# Nanobody design against a DUF3846 domain protein

The target is a DUF3846 domain-containing protein from Mucilaginibacter sp. JRF; the chain used here may be only one domain of it. The binder is a nanobody of 116 residues. Everything below, structures and outcomes alike, is computed by models, and none of it has been measured in the lab.

Target sequence: MHLPKVITGILIDSTKKEINVIQVENTLRAICPLLDCKKIIELKLDGNTLCLDEQGLLDQSLDKKHFRFFEIQFKGNGLVLGKIKNGEFTNVSKSVAWVSERVTFL

Starting nanobody: QVQLQESGGGLVQPGGSLRLSCAASGDISLYLYNGWYRQSPGKQRELVATIISFRGLSHVYSVKGRFTISRENAKNAWYLQMNSLKPEDTGVYYCHARDRNFQHSWGQGTQVTVSS

Residues are numbered sequentially along each chain, not by an antibody scheme.

In the starting model, the nanobody's CDR2 runs along a target strand. Its Leu57 sits against target Leu43 and Leu45, Ser58 pairs backbone to backbone with Lys44, and His59 rests on Ile41 and Leu43. Leu32 (CDR1) and Phe54 (CDR2) both touch target Ile72, while Tyr33 (CDR1) touches Leu58. In CDR3, the Arg98 side chain hydrogen-bonds to the backbone of target Leu57 and Gln73, Asn101 bonds to Arg68, and Phe102 covers a broad patch from Gly56 to Lys75. Arg55 and Arg100 each form a salt bridge with target Glu71.

Each round swaps one or more binder residues and compares the result with the reference, meaning the best design so far.

## 1. Leu32 to isoleucine, Arg98 to glutamine

For the variant with isoleucine in place of Leu32 and glutamine in place of Arg98, predicted affinity for the target falls relative to the reference. Leu32 touches target Ile72, and Arg98 holds the backbone of Leu57 and Gln73. The model settles on no reliable placement for the new pair, so their contacts can't be read. Glutamine is shorter than arginine and uncharged, which may weaken that hold. The starting design stays the reference.

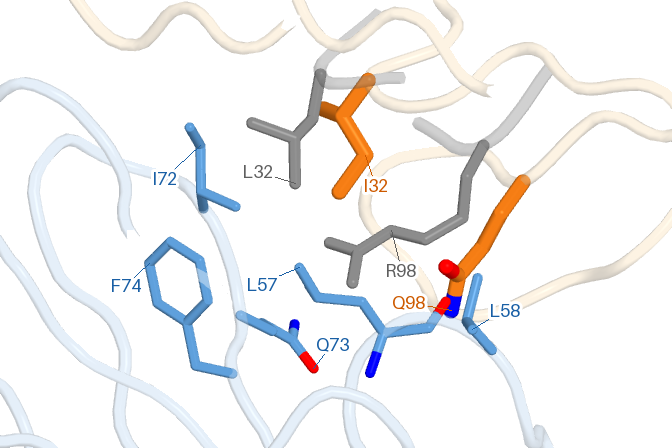
Glutamine in place of Arg98 and isoleucine in place of Leu32, near target Leu57, Leu58, Ile72, Gln73 and Phe74; old side chains gray, new ones orange, target residues blue. Throughout, dashed lines are the polar contacts of just the one model drawn; the text goes by what most predictions agree on, which may be fewer bonds.

## 2. Leu32 to valine

With valine in place of Leu32, the overall complex seems more tightly bound, by prediction. Valine keeps the contact with target Ile72, and His59 loses its contact with Leu43. Nothing in these contacts accounts for the gain. As the only swap in the round, though, it can take the credit. Val32 is carried forward.

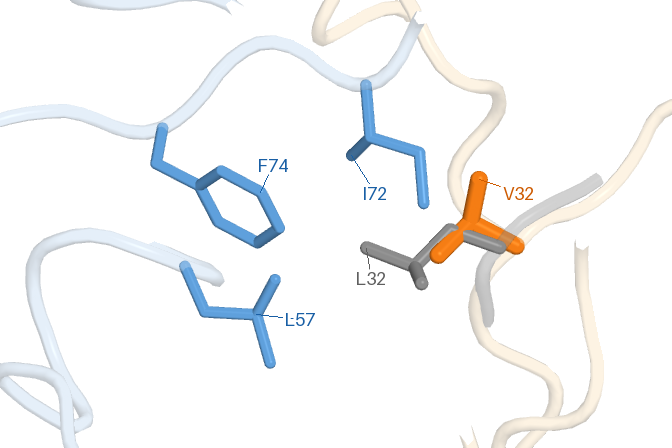
Valine in place of Leu32, near target Leu57, Ile72 and Phe74.

## 3. Val32 to leucine, Ser58 to arginine, Arg100 to asparagine, Phe102 to tyrosine

Leucine in place of Val32, arginine in place of Ser58, asparagine in place of Arg100 and tyrosine in place of Phe102: this set is predicted to be looser than the reference. Leu32 still meets Ile72, and Arg58 keeps the backbone pairing with Lys44. Asn100 gives up the salt bridge with Glu71, though its side chain now bonds to the backbone of Glu71 and Gln73. Arg55 loses its own bridge to Glu71. Tyr102 gains bonds to the backbone of Gly56 and Lys75 but leaves Phe74, perhaps because its hydroxyl suits a greasy patch less well. The four effects can't be separated, and the reference stands.

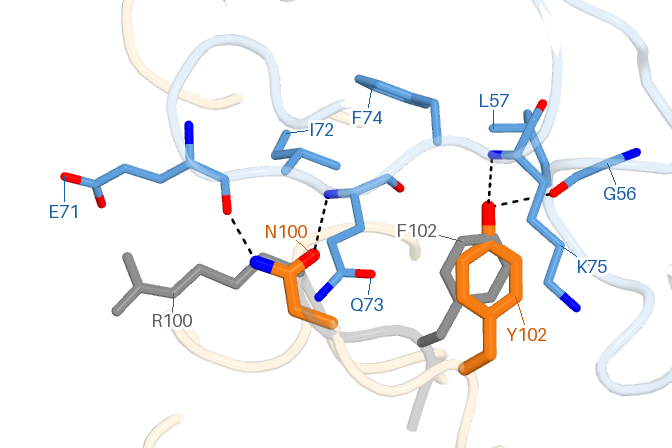
Tyrosine in place of Phe102 and asparagine in place of Arg100, near target Gly56, Leu57, Glu71, Ile72, Gln73, Phe74 and Lys75.

## 4. Ser58 to tyrosine, Arg98 to methionine

For the variant with tyrosine in place of Ser58 and methionine in place of Arg98, affinity for the target is expected to fall relative to the reference. Ser58 pairs with Lys44 through its backbone, while Arg98 bonds to the backbone of Leu57 and Gln73 and touches Leu57. The new placement is too uncertain to interpret. One likely cost is that methionine's side chain can't replace arginine's hydrogen bonds. Neither swap is kept.

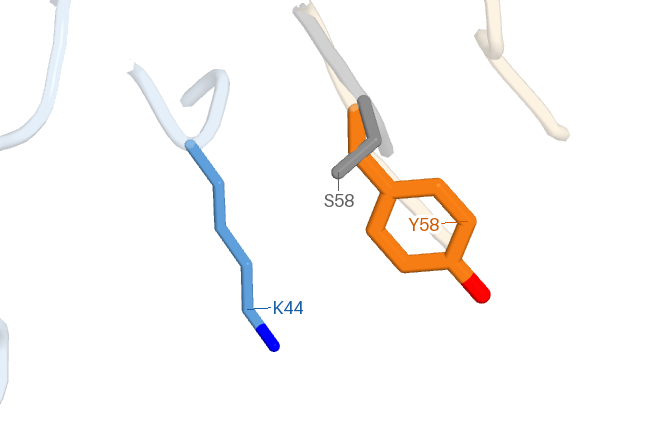
Tyrosine in place of Ser58, near target Lys44.

## 5. Tyr33 to isoleucine, Ile52 to valine, His96 to valine, Arg100 to proline

With isoleucine in place of Tyr33, valine in place of Ile52, valine in place of His96 and proline in place of Arg100, the overall complex seems more tightly bound in the prediction. Ile33 now reaches target Leu57 as well as Leu58, and Val96 touches Leu58, where His96 has no steady contact. Val52 stays on Leu43. Pro100 loses the salt bridge with Glu71 but keeps Ile72 and the backbone pairing with Gln73. Extra nonpolar contact around Leu58 may outweigh the lost charge pair, though no single swap can be credited. All four are carried forward.

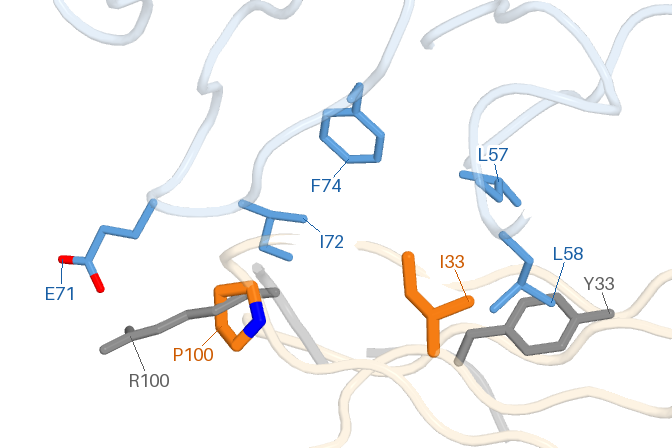
Proline in place of Arg100 and isoleucine in place of Tyr33, near target Leu57, Leu58, Glu71, Ile72 and Phe74.

## 6. Val52 to tyrosine, Phe54 to proline, Ser58 to alanine, Arg98 to histidine

Tyrosine in place of Val52, proline in place of Phe54, alanine in place of Ser58 and histidine in place of Arg98: the prediction is a much looser complex than the reference. These positions cover Leu43, Ile72, Lys44 and the Leu57–Gln73 backbone respectively. The model can't place the altered binder dependably, so the contacts don't show which swap does the damage. Proline does lack the aromatic bulk of Phe54, a plausible part of the loss. The reference is unchanged.

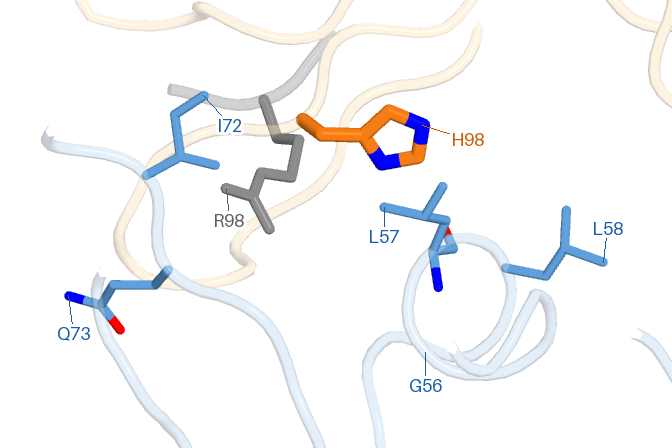
Histidine in place of Arg98, near target Gly56, Leu57, Leu58, Ile72 and Gln73.

## 7. Phe54 to glutamate, Gly56 to arginine, Arg98 to serine, Asn101 to leucine

For the variant with glutamate in place of Phe54, arginine in place of the binder's Gly56, serine in place of Arg98 and leucine in place of Asn101, modelled affinity for the target falls relative to the reference. Glu54 still touches Ile72, and Arg56 finds target Phe70. Ser98 loses the backbone bonds to Leu57 and Gln73, probably because it is so much shorter than arginine. Leu101 drops the bond to Arg68, and Pro100 loses both Ile72 and Gln73. None of the four is kept.

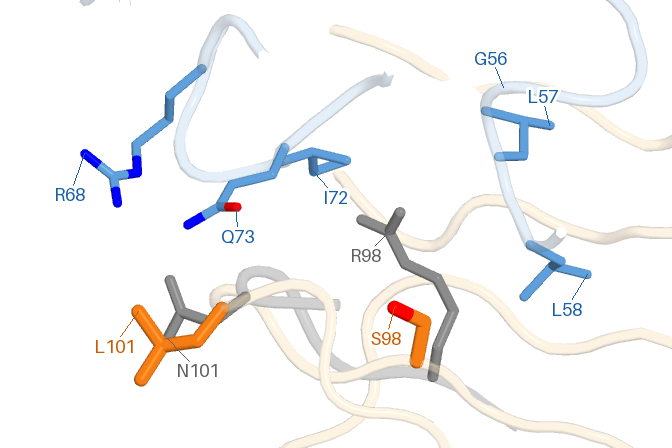
Serine in place of Arg98 and leucine in place of Asn101, near target Gly56, Leu57, Leu58, Arg68, Ile72 and Gln73.

## 8. Ile33 to methionine, Asn34 to alanine, Val96 to histidine, Asn101 to aspartate

With methionine in place of Ile33, alanine in place of Asn34, histidine in place of Val96 and aspartate in place of Asn101, the overall complex seems more loosely bound, as computed. Met33 keeps Leu57 and Leu58, and Asp101 turns the hydrogen bond with Arg68 into a salt bridge. His96, however, has no steady contact, and Tyr37 and Arg98 also come off Leu58. Polar histidine probably suits that nonpolar spot less well than valine. The reference stands.

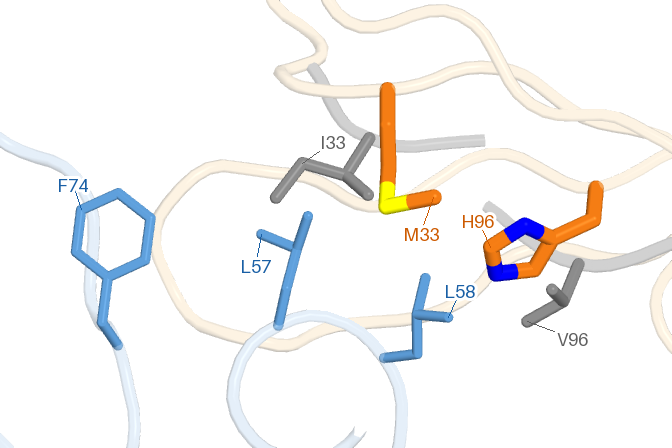
Methionine in place of Ile33 and histidine in place of Val96, near target Leu57, Leu58 and Phe74.

## 9. Arg55 to histidine, Arg98 to tyrosine

Histidine in place of Arg55 and tyrosine in place of Arg98: probably far looser than the reference, according to the model. Arg55 forms the salt bridge with Glu71, and Arg98 holds the Leu57 and Gln73 backbone. No dependable arrangement emerges for the replacements. Both swaps remove a long, positively charged side chain, which may be the common problem. Both arginines stay.

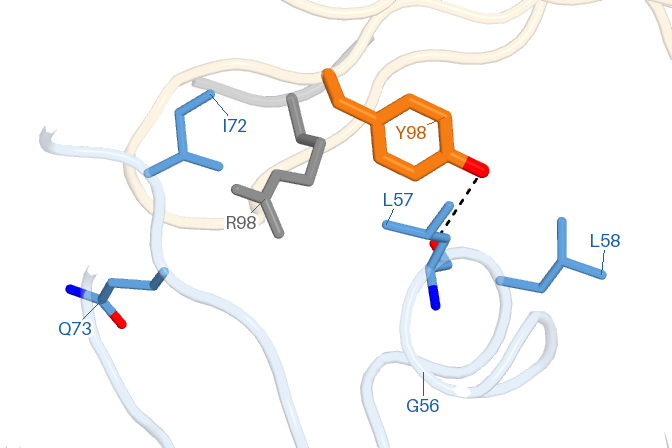
Tyrosine in place of Arg98, near target Gly56, Leu57, Leu58, Ile72 and Gln73.

## 10. Phe54 to leucine, Arg98 to aspartate

For the variant with leucine in place of Phe54 and aspartate in place of Arg98, predicted affinity for the target drops sharply relative to the reference. Leu54 actually touches more residues, Leu43 and Phe70 as well as Ile72. Asp98 keeps Leu58 but loses its bonds to the Leu57 and Gln73 backbone, plausibly because it is shorter and carries the opposite charge. The whole pose shifts, and Ser58 loses its pairing with Lys44. The reference is unchanged.

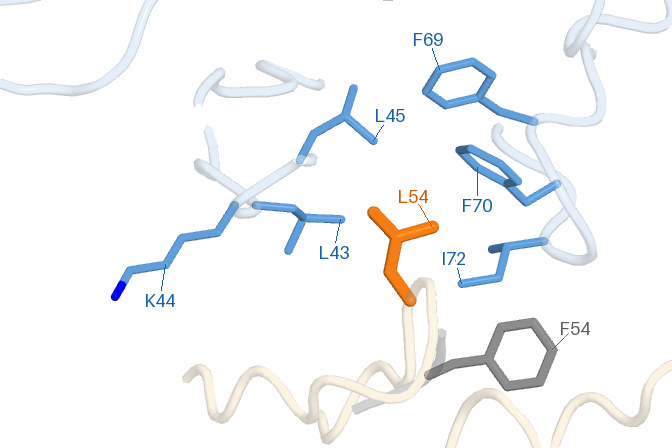
Leucine in place of Phe54, near target Leu43, Lys44, Leu45, Phe69, Phe70 and Ile72.

## 11. Val52 to phenylalanine, Phe54 to leucine, Asn101 to tyrosine, Phe102 to tyrosine

With phenylalanine in place of Val52, leucine in place of Phe54, tyrosine in place of Asn101 and tyrosine in place of Phe102, the overall complex seems more loosely bound, again by prediction. Phe52 adds Ile72 and Phe74 to Leu43, and Leu54 keeps Ile72. Tyr101 loses the bond to Arg68. Tyr102 gains one to the Gly56 backbone but leaves Leu58 and Phe74, where its added polarity may not help. None of the swaps is kept.

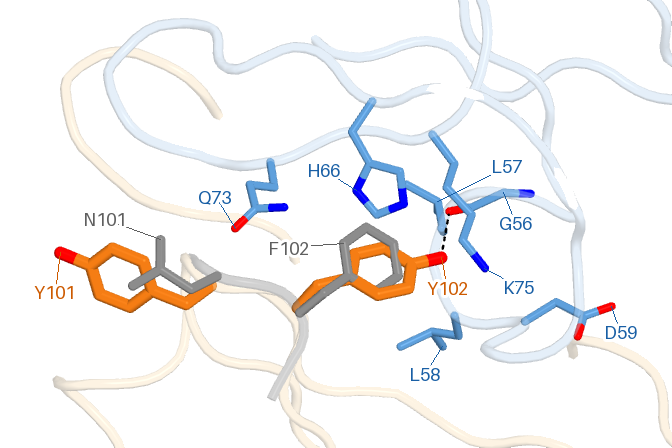
Tyrosine in place of Phe102 and tyrosine in place of Asn101, near target Gly56, Leu57, Leu58, Asp59, His66, Gln73 and Lys75.

## 12. Ser58 to threonine, Phe102 to proline

Threonine in place of Ser58 and proline in place of Phe102: the model expects this pair to be much looser than the reference. Phe102 spans target Leu57, Leu58, His66, Gln73, Phe74 and Lys75, and Ser58 pairs with Lys44. The new pose is too unsure to show what survives. Proline is smaller and has no aromatic ring, so it probably can't cover the same patch. The reference stands.

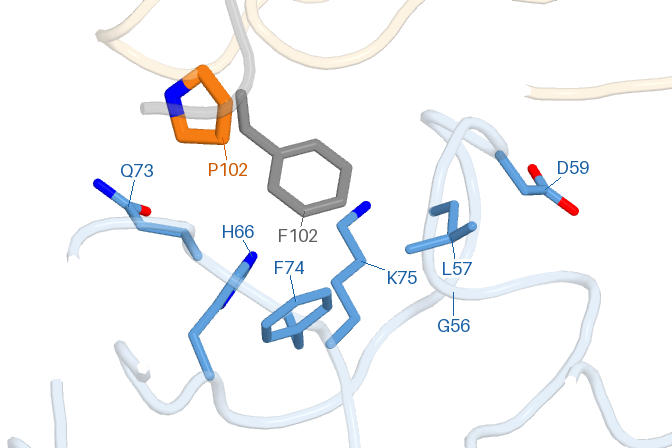
Proline in place of Phe102, near target Gly56, Leu57, Asp59, His66, Gln73, Phe74 and Lys75.

## 13. Gly35 to threonine, Arg98 to valine

For the variant with threonine in place of Gly35 and valine in place of Arg98, affinity for the target is predicted to fall relative to the reference. Thr35 makes only the same marginal contact with Leu58 as glycine. Val98 has no steady contact at all, and its side chain can't form arginine's hydrogen bonds, a likely cost. Ile33 and Tyr37 also leave Leu58, while Phe102 picks up Gly56, Asp59 and Gln60. Neither swap is kept.

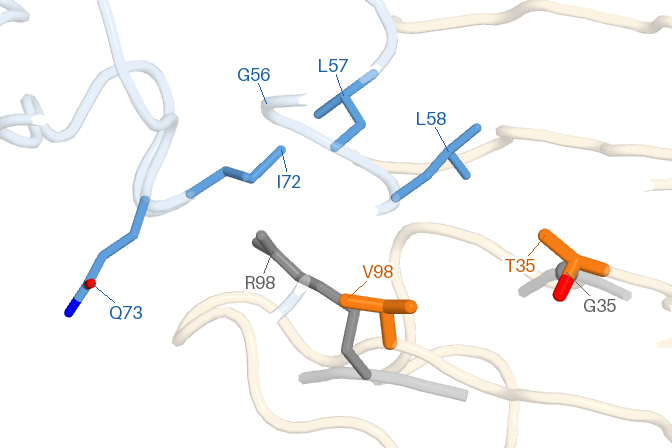
Valine in place of Arg98 and threonine in place of Gly35, near target Gly56, Leu57, Leu58, Ile72 and Gln73.

## 14. Leu30 to lysine, Asn34 to threonine

With lysine in place of Leu30 and threonine in place of Asn34, the overall complex seems far more tightly bound, on the model's estimate. Neither new side chain has a steady contact with the target, so any benefit is presumably indirect. Elsewhere, Phe54 gains Leu43, Leu45 and Leu50, while Ser58 loses its pairing with Lys44 and His59 its bond to the Glu42 backbone. The contacts don't say how the swaps cause this, or which matters more. Both are carried forward.

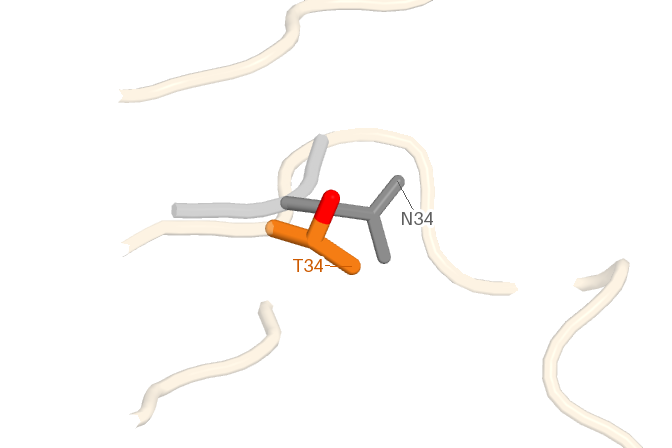
Threonine in place of Asn34, with no target residue close enough to be drawn.

## 15. Arg55 to tyrosine, Leu57 to tyrosine, His59 to tryptophan, Phe102 to tyrosine

Tyrosine in place of Arg55, tyrosine in place of Leu57, tryptophan in place of His59 and tyrosine in place of Phe102: probably far looser than the reference, in the model's view. In the current reference, Arg55 bridges to target Asp46; uncharged tyrosine can't, which may contribute. Tyr57 swaps Lys44 for Leu45 and Asp46, Trp59 adds Lys44 and Leu45, and Tyr102 gains bonds to the Gly56 and Asp59 backbone. Meanwhile Phe54 loses Leu43, Leu45 and Leu50. More contacts at the swapped positions don't rescue the prediction, and the reference stands.

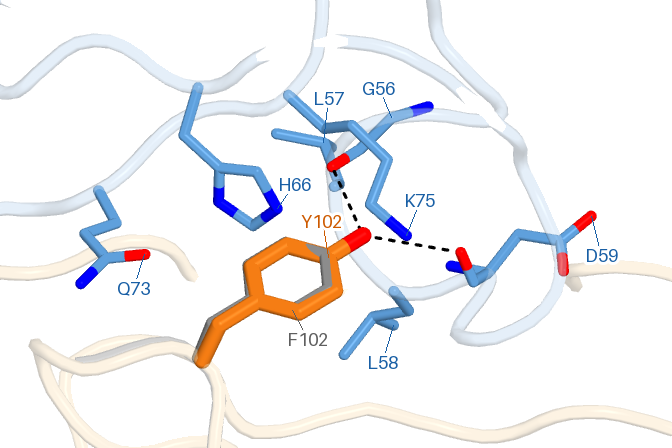
Tyrosine in place of Phe102, near target Gly56, Leu57, Leu58, Asp59, His66, Gln73 and Lys75.

## 16. Phe54 to leucine, His104 to serine

For the variant with leucine in place of Phe54 and serine in place of His104, computed affinity for the target falls steeply relative to the reference. Phe54 touches Leu43, Leu45, Leu50, Phe69, Phe70, Ile72 and Phe74; Leu54 keeps only Leu43, probably because it is smaller and lacks the ring. Ser104 bonds to Gln60 but loses Leu58. The two losses can't be weighed separately. Neither swap is kept.

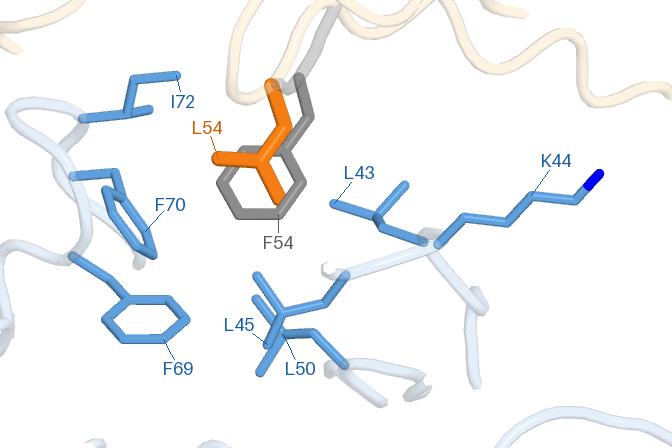
Leucine in place of Phe54, near target Leu43, Lys44, Leu45, Leu50, Phe69, Phe70 and Ile72.

## 17. Val52 to threonine, Arg55 to glycine, Pro100 to asparagine, Asn101 to serine

With threonine in place of Val52, glycine in place of Arg55, asparagine in place of Pro100 and serine in place of Asn101, the overall complex seems more loosely bound, as predicted by the model. Thr52 moves from Leu43 to Ile72. Gly55 has no side chain to hold Asp46, Leu45 or Phe70, a likely cost. Asn100 gains bonds to the Glu71 and Gln73 backbone, but Ser101 loses Arg68. The pose shifts, and Phe54 leaves Leu43 and Leu45. The reference is unchanged.

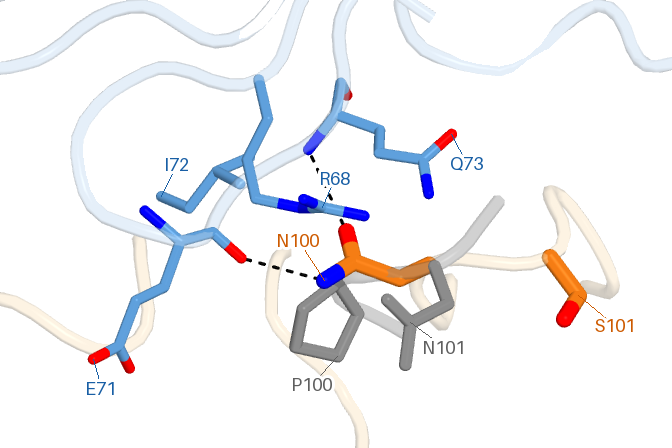
Asparagine in place of Pro100 and serine in place of Asn101, near target Arg68, Glu71, Ile72 and Gln73.

## The best design

The best design overall is the one from round 14, predicted to bind far better than the start. It carries Lys30, Val32, Ile33, Thr34, Val52, Val96 and Pro100.

Final nanobody: QVQLQESGGGLVQPGGSLRLSCAASGDISKYVITGWYRQSPGKQRELVATIVSFRGLSHVYSVKGRFTISRENAKNAWYLQMNSLKPEDTGVYYCVARDPNFQHSWGQGTQVTVSS

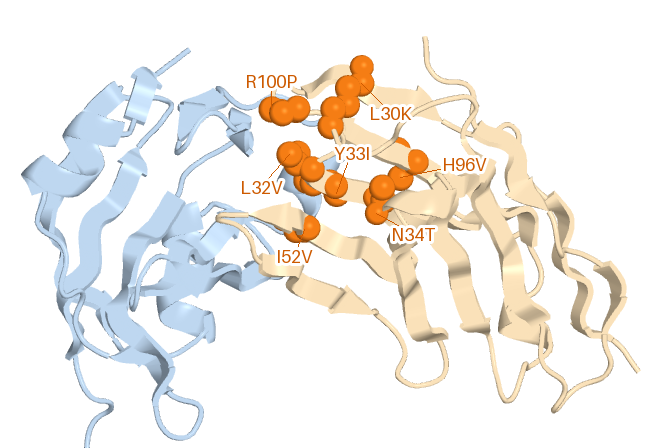
The whole final complex, target pale blue and binder pale orange, with side chains that differ from the start as orange spheres.

## What this target wants from a binder

The predictions favor a nonpolar surface against target Leu57, Leu58 and Ile72, here built from Val32, Ile33 and Val96. Only valine at 32 is tested alone; the others arrive in groups.

They also favor a large aromatic side chain at 54, set among Leu43, Leu45, Leu50, Phe69, Phe70, Ile72 and Phe74. Leucine, proline and glutamate all appear only in losing sets. At 102, phenylalanine is the safer choice: tyrosine gains hydrogen bonds in three sets yet never comes out ahead, and proline fares no better.

Arginine at 98 is the most consistent lesson. Its side chain bonds to the backbone of Leu57 and Gln73, and seven different replacements all sit in losing variants, though always with other swaps. Arginine at 55 looks worth keeping too, as a long positive side chain facing acidic Asp46 or Glu71. Position 100 differs: proline belongs to a winning set despite losing a salt bridge.

Asn101 bonds to Arg68, and no replacement improves on it, even an aspartate that forms a salt bridge. Ser58 is also best left alone, although its backbone pairing is absent from the final model. Avoid trading the greasy contacts for extra polar ones, and don't judge a swap by contact gains alone. Residues away from the interface, such as 30 and 34, can still matter, for reasons the contacts leave open.